Designing a minibinder against a response regulator receiver

The chemical problem at this site was how to cover exposed greasy side chains without stranding the charged groups beside them. The target, a response regulator receiver from Alphaproteobacteria, presented phenylalanine and methionines on a helix studded with glutamates, next to a proline-containing loop. All structures and binding effects described here were computed, and none was measured.

Target sequence: MAQVAVVSAVLIVEDEVFTREMAKMLVEEWGYHAHSASDADEAFAVLRSQTPINVLFTDIYLKKQVLGGLDVAREAVRRWPDIRVLYTTGNAASETLREQFVPGAGFIPKPYSPDQLKAALDGLTVQ

Starting binder sequence: QPSSPEDDAEQRARGIALLLMFMRVFRRIAEMIKDMPPAERREILEEVLREQEAYLRAFVPDPELFEAMFQILKDMVEENSQ

Co-folded model of the target and the binder:
Amino acid sequence: MAQVAVVSAVLIVEDEVFTREMAKMLVEEWGYHAHSASDADEAFAVLRSQTPINVLFTDIYLKKQVLGGLDVAREAVRRWPDIRVLYTTGNAASETLREQFVPGAGFIPKPYSPDQLKAALDGLTVQ
Amino acid sequence: QPSSPEDDAEQRARGIALLLMFMRVFRRIAEMIKDMPPAERREILEEVLREQEAYLRAFVPDPELFEAMFQILKDMVEENSQ
Repeated sequence: MAQVAVVSAVLIVEDEVFTREMAKMLVEEWGYHAHSASDADEAFAVLRSQTPINVLFTDIYLKKQVLGGLDVAREAVRRWPDIRVLYTTGNAASETLREQFVPGAGFIPKPYSPDQLKAALDGLTVQ
Repeated sequence: QPSSPEDDAEQRARGIALLLMFMRVFRRIAEMIKDMPPAERREILEEVLREQEAYLRAFVPDPELFEAMFQILKDMVEENSQ
């Protein structure tokens, strides 16, 4: 008897170690498969691999590449057309910045609580 | 305006849950860097704690609980830095 519940895989892109590990831990606790990347190059490597990714959760700003999260999201949609994207930033998300989001993307501001992240992820994934 | 005892207990429980989460994340980071020299480990862990202080203050408004939680985290830095 096949009992496969499709477990959504989340790629977390975050350059700050505590924030990255916190997100990874929370996502795993909620039943997702978590992958993480500390910069855009690592994120590209995961997205271009055989590992399916259902949700990209990315900081917009990355130390090594300003607005790198926007570039990662564009590559994610190109590689995985059904991928869902969730952006986060500690900066104000201006209208001009939001116009650069991939279509249908979600957003949560930093600092975010576990409850806020969970609600955003659950709203993006098939339950 | 004083809150009800139930509201205070709920807020305290949330703060404790947040502390437990922070301790778990901190232990994951300490494990990741366990093979680095002690001075380097201390620098990383102290920076982590410093960066997260604002987060803790934002989500733990009770100042007595905050100070107790922050001291526990400072003790973890010492334990994982030799």

The binder was a helical protein of 82 residues. Its first helix lay against target F18, M22 and M25, with binder R24 and R28 forming salt bridges to nearby glutamates. Its second helix reached target F18 and the loop around target P111. Each candidate was built on the best design so far, called the reference, and compared with it. Mutations always refer to the binder.

1. The M32Q+V48A+F59H candidate was predicted to bind more tightly than the starting design. On helix 1, binder M32 had merely rested against target E21, whereas glutamine donated a hydrogen bond to it. On helix 2, A48 only grazed target V17 and F18, and H59 gave up the phenylalanine's steady contact with target P111, Y112 and S113. Binder F26 newly reached target F18. An amide suits a carboxylate neighbour, but no mutation could be credited separately. All three were carried forward in the new reference.

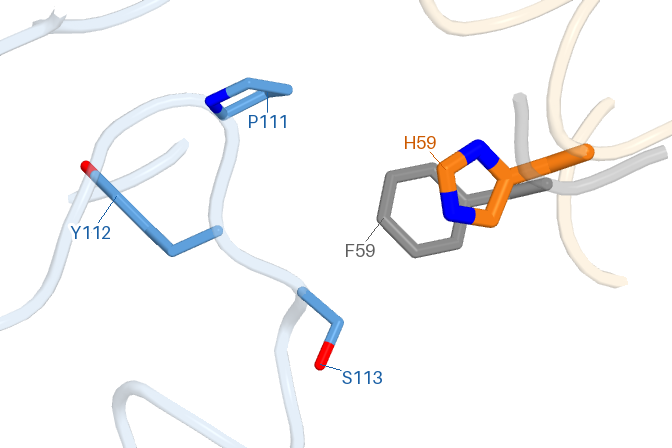
F59H beside target P111, Y112 and S113, with the old side chain gray, the new one orange and target residues blue. In every panel, a dashed line is a polar contact in that particular model; the text follows the consensus of the predictions, so the two can differ.

2. F26Y+I29L+A48L: a much worse binder, by prediction. Binder Y26 still met target F18, and L48 remained as marginal a contact as alanine. Leucine at binder position 29 kept target F18 and E21 but lost V17, so isoleucine's branching may have fitted better. These small shifts did not fully explain so large a drop.

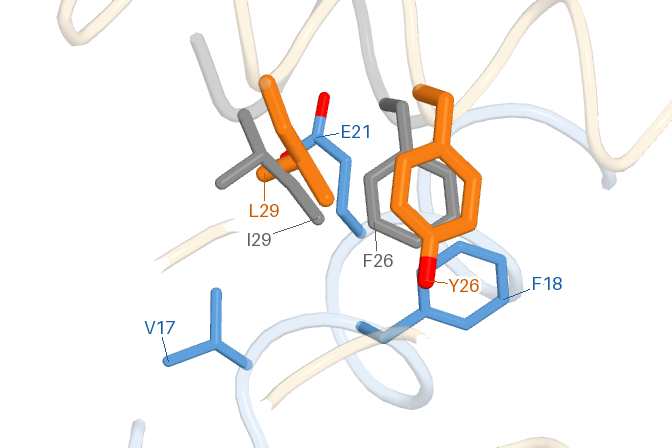
I29L and F26Y with target V17, F18 and E21.

3. I would call F26D+R28E a heavy loser for predicted binding. The candidate could not be placed reliably on the target, so its contacts were unknown. Binder F26 had touched target F18, and R28 had formed salt bridges with target E21 and E28. The likely trouble was putting one carboxylate beside an aromatic ring and another among acids.

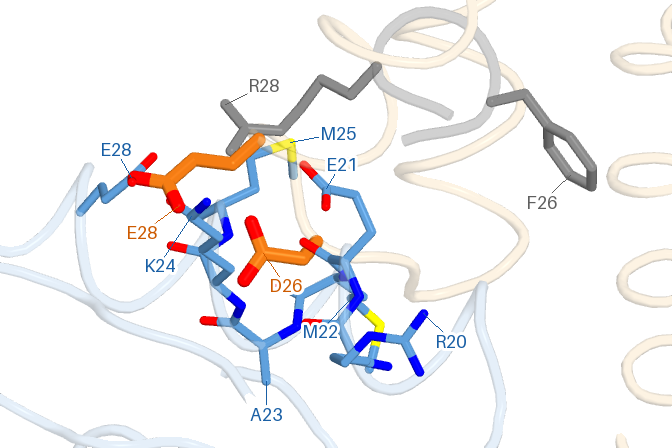
R28E and F26D laid onto the reference pose, near target F18's helix neighbours E21, M25 and E28.

4. R28Y+I44F+A48I, compared with the reference, was predicted to preserve affinity. Binder Y28 replaced the salt bridges with a hydrogen bond to target E28 and lay against target E21, K24 and M25. Binder F44 kept the contact with target V17, while I48 settled against V17 and F18 as binder I29 lost both. Gains and losses may have cancelled. The reference stayed, but a positive charge at position 28 appeared dispensable in this combination.

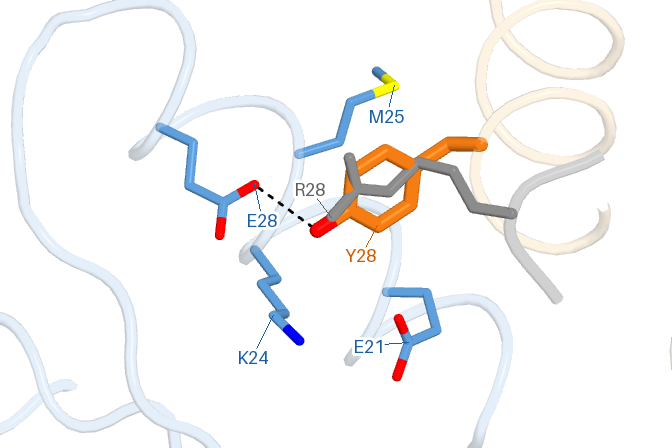
R28Y among target E21, K24, M25 and E28.

5. The A48R+E51L+Y55W candidate, set against the reference, was computed to be a far weaker binder. No dependable complex emerged. In the reference, binder A48 had sat near target V17 and F18, E51 against target E16, and Y55 against target P111. A long cation beside nonpolar residues or a bulkier ring at the loop could each have disrupted helix 2's fit.

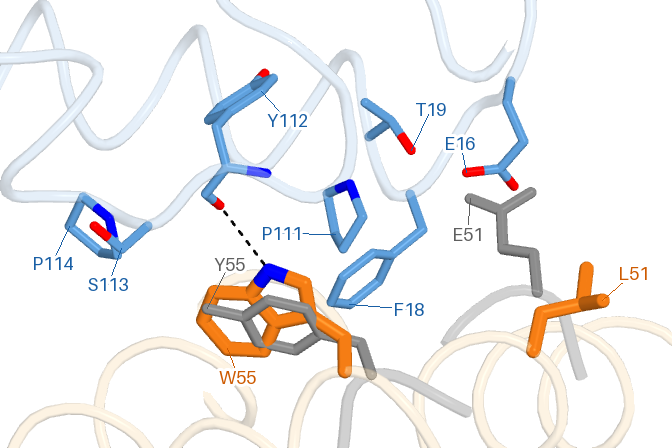
Y55W and E51L with target E16, F18, T19 and P111 to P114.

6. R24M+Q52W was expected to bind much less tightly than the reference. Methionine at binder position 24 retained the contact with target M25 but could not make arginine's salt bridge to target E29. Binder W52 met target F18, as glutamine had, while binder F26 lost that contact. New contacts elsewhere, including a hydrogen bond from binder E51 to target T19, apparently did not compensate.

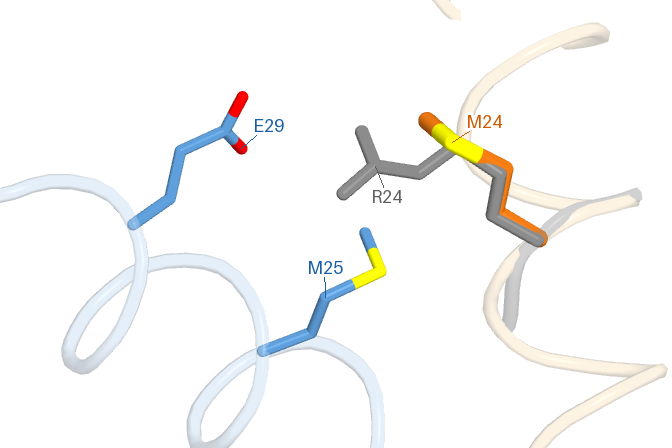
R24M beside target M25 and E29.

7. R24L+V25Y: a far worse binder in the prediction. Its position on the target was too uncertain for contacts to be read. Binder V25 had nestled among target F18, E21, M22 and M25, where a tyrosine probably lacked room. Leucine at position 24 also removed the charge that had paired with target E29.

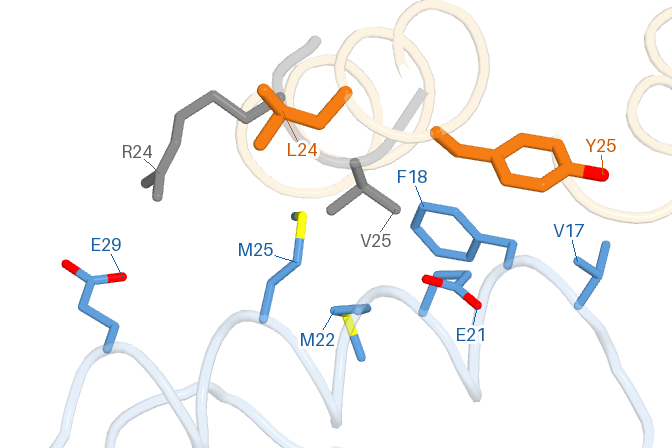
V25Y and R24L with target F18, E21, M22, M25 and E29.

8. I would count R24K+A48F+E51D a substantial loser for modelled binding. Again no trustworthy arrangement was found. Lysine kept the charge of binder R24, which had paired with target E29, and aspartate kept that of binder E51 near target E16, but both shortened the reach. With a large ring also introduced near target V17 and F18, the cause remained open.

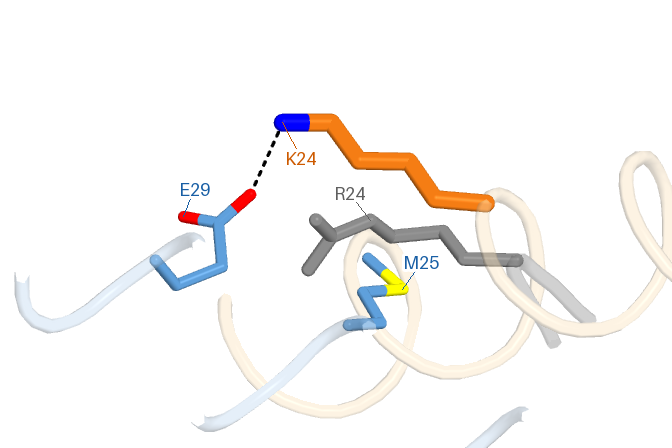
R24K beside target M25 and E29.

9. V25E+R28M was predicted to reduce affinity sharply relative to the reference, and its binding geometry was unresolved. Glutamate replaced the valine enclosed by target F18, M22 and M25, close to acidic E21, which would plausibly incur both desolvation and repulsion. Methionine could offer target E21 and E28 neither the salt bridges of binder R28 nor a hydrogen bond like tyrosine's.

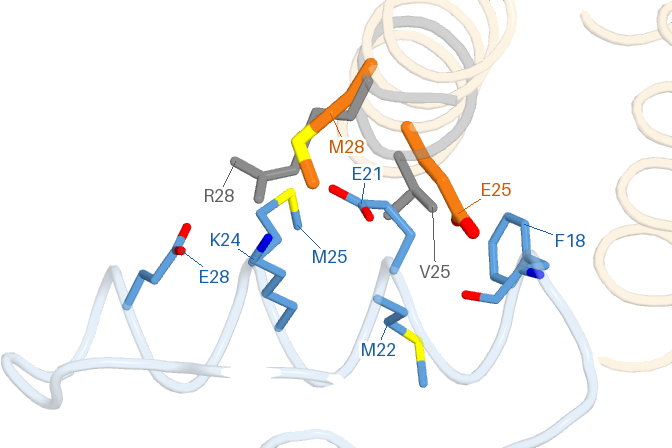
V25E and R28M laid onto the reference pose, with target F18, E21, M22, M25 and E28.

10. Set against the reference, V25P+F26M+Y55W was modelled as a much weaker binder. Binder P25 kept valine's neighbours, M26 still met target F18, and W55 extended from target P111 to M22 and Y112. The contacts therefore did not explain the loss. Proline lacks the backbone NH that a helix needs, so strain in helix 1 was a reasonable suspicion.

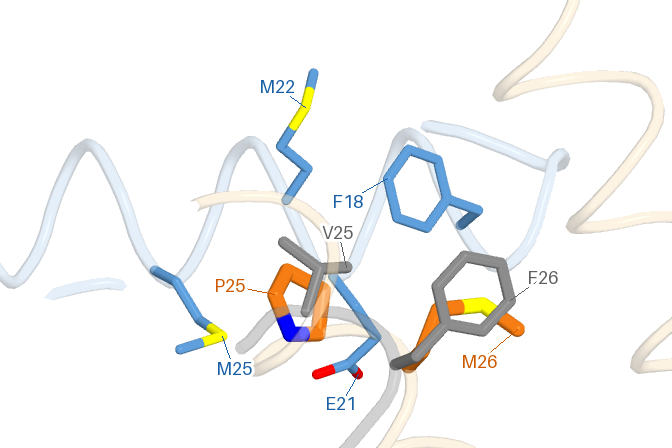
V25P and F26M with target F18, E21, M22 and M25.

11. The M21L+Q52M candidate was predicted to bind more tightly than the reference. Binder M21 had touched target P114, whereas leucine lay against target M22 and L26. Binder M52 kept the contact with target F18, replacing a polar amide with a flexible, nonpolar group. Binder E51 gained a hydrogen bond to target T19, and Y55 reached target M22 and Y112, although F26 left target F18. Better nonpolar packing probably helped, but the two mutations were not separated. Both were carried forward in the new reference.

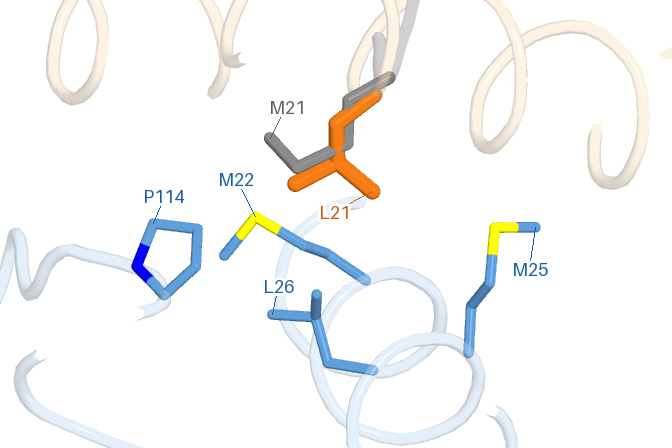
M21L with target M22, M25, L26 and P114.

12. E51Q+Y55F: no real change in predicted binding. Binder E51 had hydrogen-bonded to target T19 and the backbone of target V17 to T19, despite lying near acidic E16. Glutamine removed that repulsion and kept the T19 bond but lost the backbone bonds, possibly an even trade. Binder F55 retained tyrosine's contacts with target T19, M22, P111 and Y112, suggesting that the hydroxyl mattered little. Neither mutation was kept.

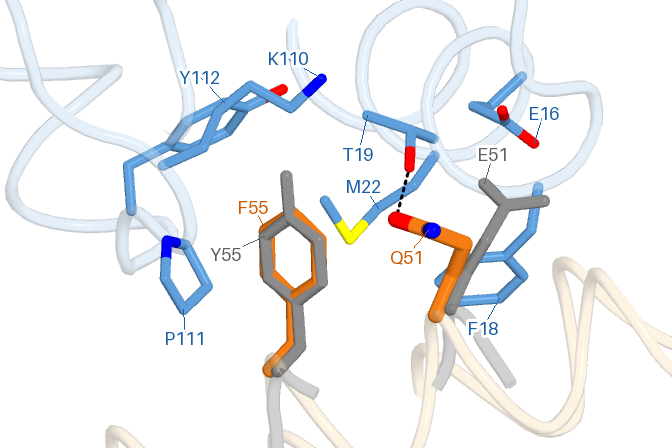
E51Q and Y55F with target E16, F18, T19, M22, P111 and Y112.

13. I would call E6A+E51Q+Y55F neutral for predicted binding. Binder position 6, on helix 1, made no lasting contact with the target as either residue. Binder F55 behaved as before, while Q51 this time also bonded to the backbone of target F18 and T19. Those extra bonds brought no evident gain, and the reference stood.

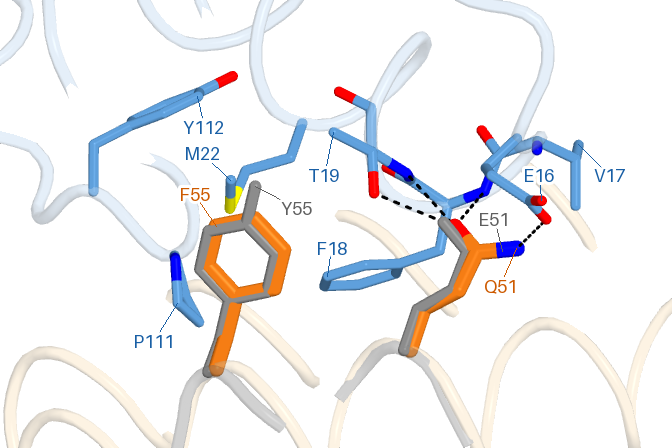
E51Q and Y55F with target E16 to T19, M22, P111 and Y112.

14. F22D+R24H+E51M, compared with the reference, was predicted to reduce affinity greatly. Binder D22 lost phenylalanine's contact with target M22 and left a charge against target F18. Binder H24 still touched target M25 but made no salt bridge to E29. Binder M51 stayed against target E16 and F18 without any of glutamate's hydrogen bonds. Each change offered a plausible cost.

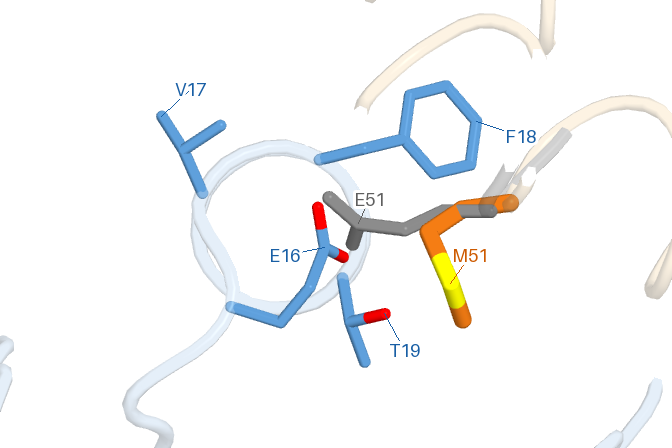
E51M beside target E16, V17, F18 and T19.

15. The A54V+F66Y candidate was computed to be roughly equivalent to the reference as a binder. On helix 2, valine turned a glancing contact with target P111 into a proper one, while binder position 66, on helix 3, stayed off the interface. The added nonpolar contact was tolerated without evident benefit, and the reference was retained.

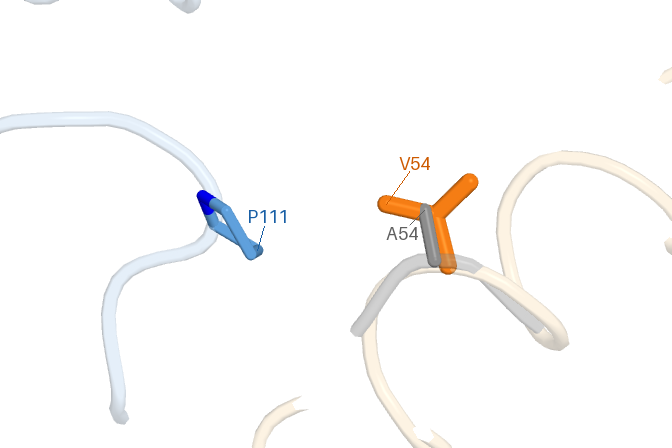
A54V beside target P111.

16. A48L+M52I+A54D was expected to bind far less tightly than the reference. Binder L48 pressed against target V17 and F18, I52 still met F18, and D54 only brushed target P111. Elsewhere, binder Q32 lost its hydrogen bond to target E21, and I44 left target V17. Reshaping the side chains around target F18 may have shifted the helices, although bulk alone was a poor explanation, since A48I had been tolerated in candidate 4.

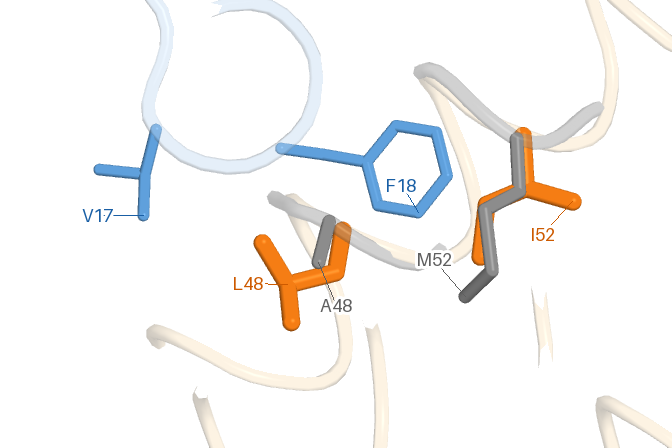
A48L and M52I with target V17 and F18.

17. F22A+P38K+Y55F: essentially unchanged binding, as modelled. Binder A22 still touched target F18 but no longer M22, and position 38 on helix 2 remained clear of the target. Binder F55 kept target M22 and exchanged T19, P111 and Y112 for F18 and P114, perhaps filling space vacated at position 22. The ring at 22 was thus dispensable in this combination, but the reference was unchanged.

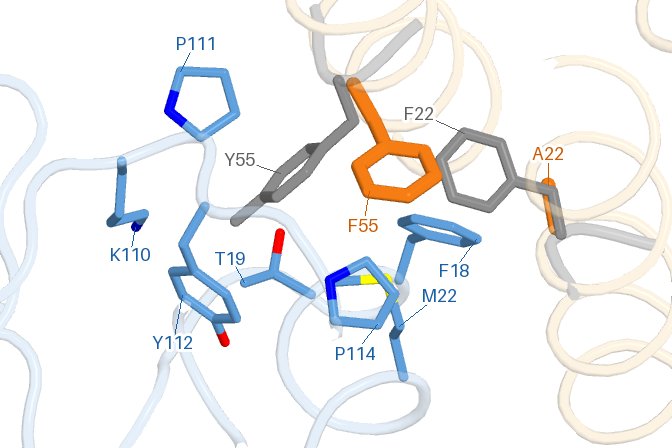
Y55F and F22A with target F18, T19, M22, P111, Y112 and P114.

18. I would rate D7E+E51Q neutral for computed binding. Binder position 7 on helix 1 had no persistent target contact before or after. Binder Q51 again kept the hydrogen bond to target T19 while shedding both the backbone bonds and the repulsion from target E16, and binder I44 lost target V17. With only an off-interface companion, this was the cleanest sign that glutamine could stand in for glutamate. The reference remained.

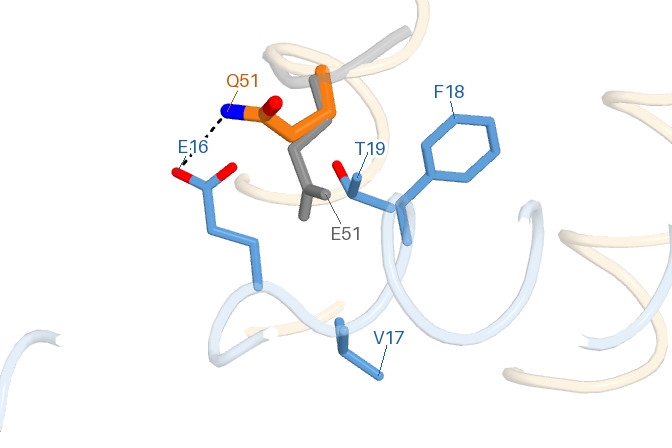
E51Q beside target E16, V17, F18 and T19.

The best design overall was candidate 11, carrying M21L+M32Q+V48A+Q52M+F59H. It was predicted to bind far better than the starting design, with a confidently modelled interface. In that complex binder H59, initially disengaged, touched target Y112 and S113 and hydrogen-bonded to the backbone of P111 and S113.

Final binder sequence: QPSSPEDDAEQRARGIALLLLFMRVFRRIAEQIKDMPPAERREILEEALREMEAYLRAHVPDPELFEAMFQILKDMVEENSQ

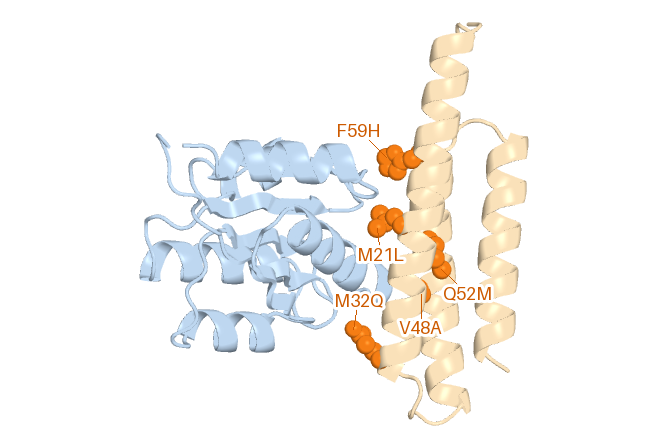
The whole final complex, with the target pale blue, the binder pale orange and side chains that differ from the start as orange spheres.

The predictions favored a nonpolar centre over target F18, M22, M25 and L26, supplied by binder L21, F22, V25, I29 and M52. Position 25 seemed to need a compact, helix-compatible hydrophobic residue, and position 55 a tyrosine or phenylalanine near target M22 and the P111 loop. Around this centre they favored polar partners: arginine at binder 24 for target E29, arginine or tyrosine at 28 for target E28, glutamine at 32 for target E21, and glutamate or glutamine at 51 for target T19. Alanine or isoleucine was acceptable at binder 48, and histidine at 59.

The predictions disfavored candidates that replaced R24 or V25, introduced acids at binder 22, 26, 28 or 54, or put tryptophan at 52 or 55. The same held for leucine, phenylalanine or arginine at 48, and for leucine, methionine or aspartate at 51. Because these mutations always arrived in combination, each warning remained an inference.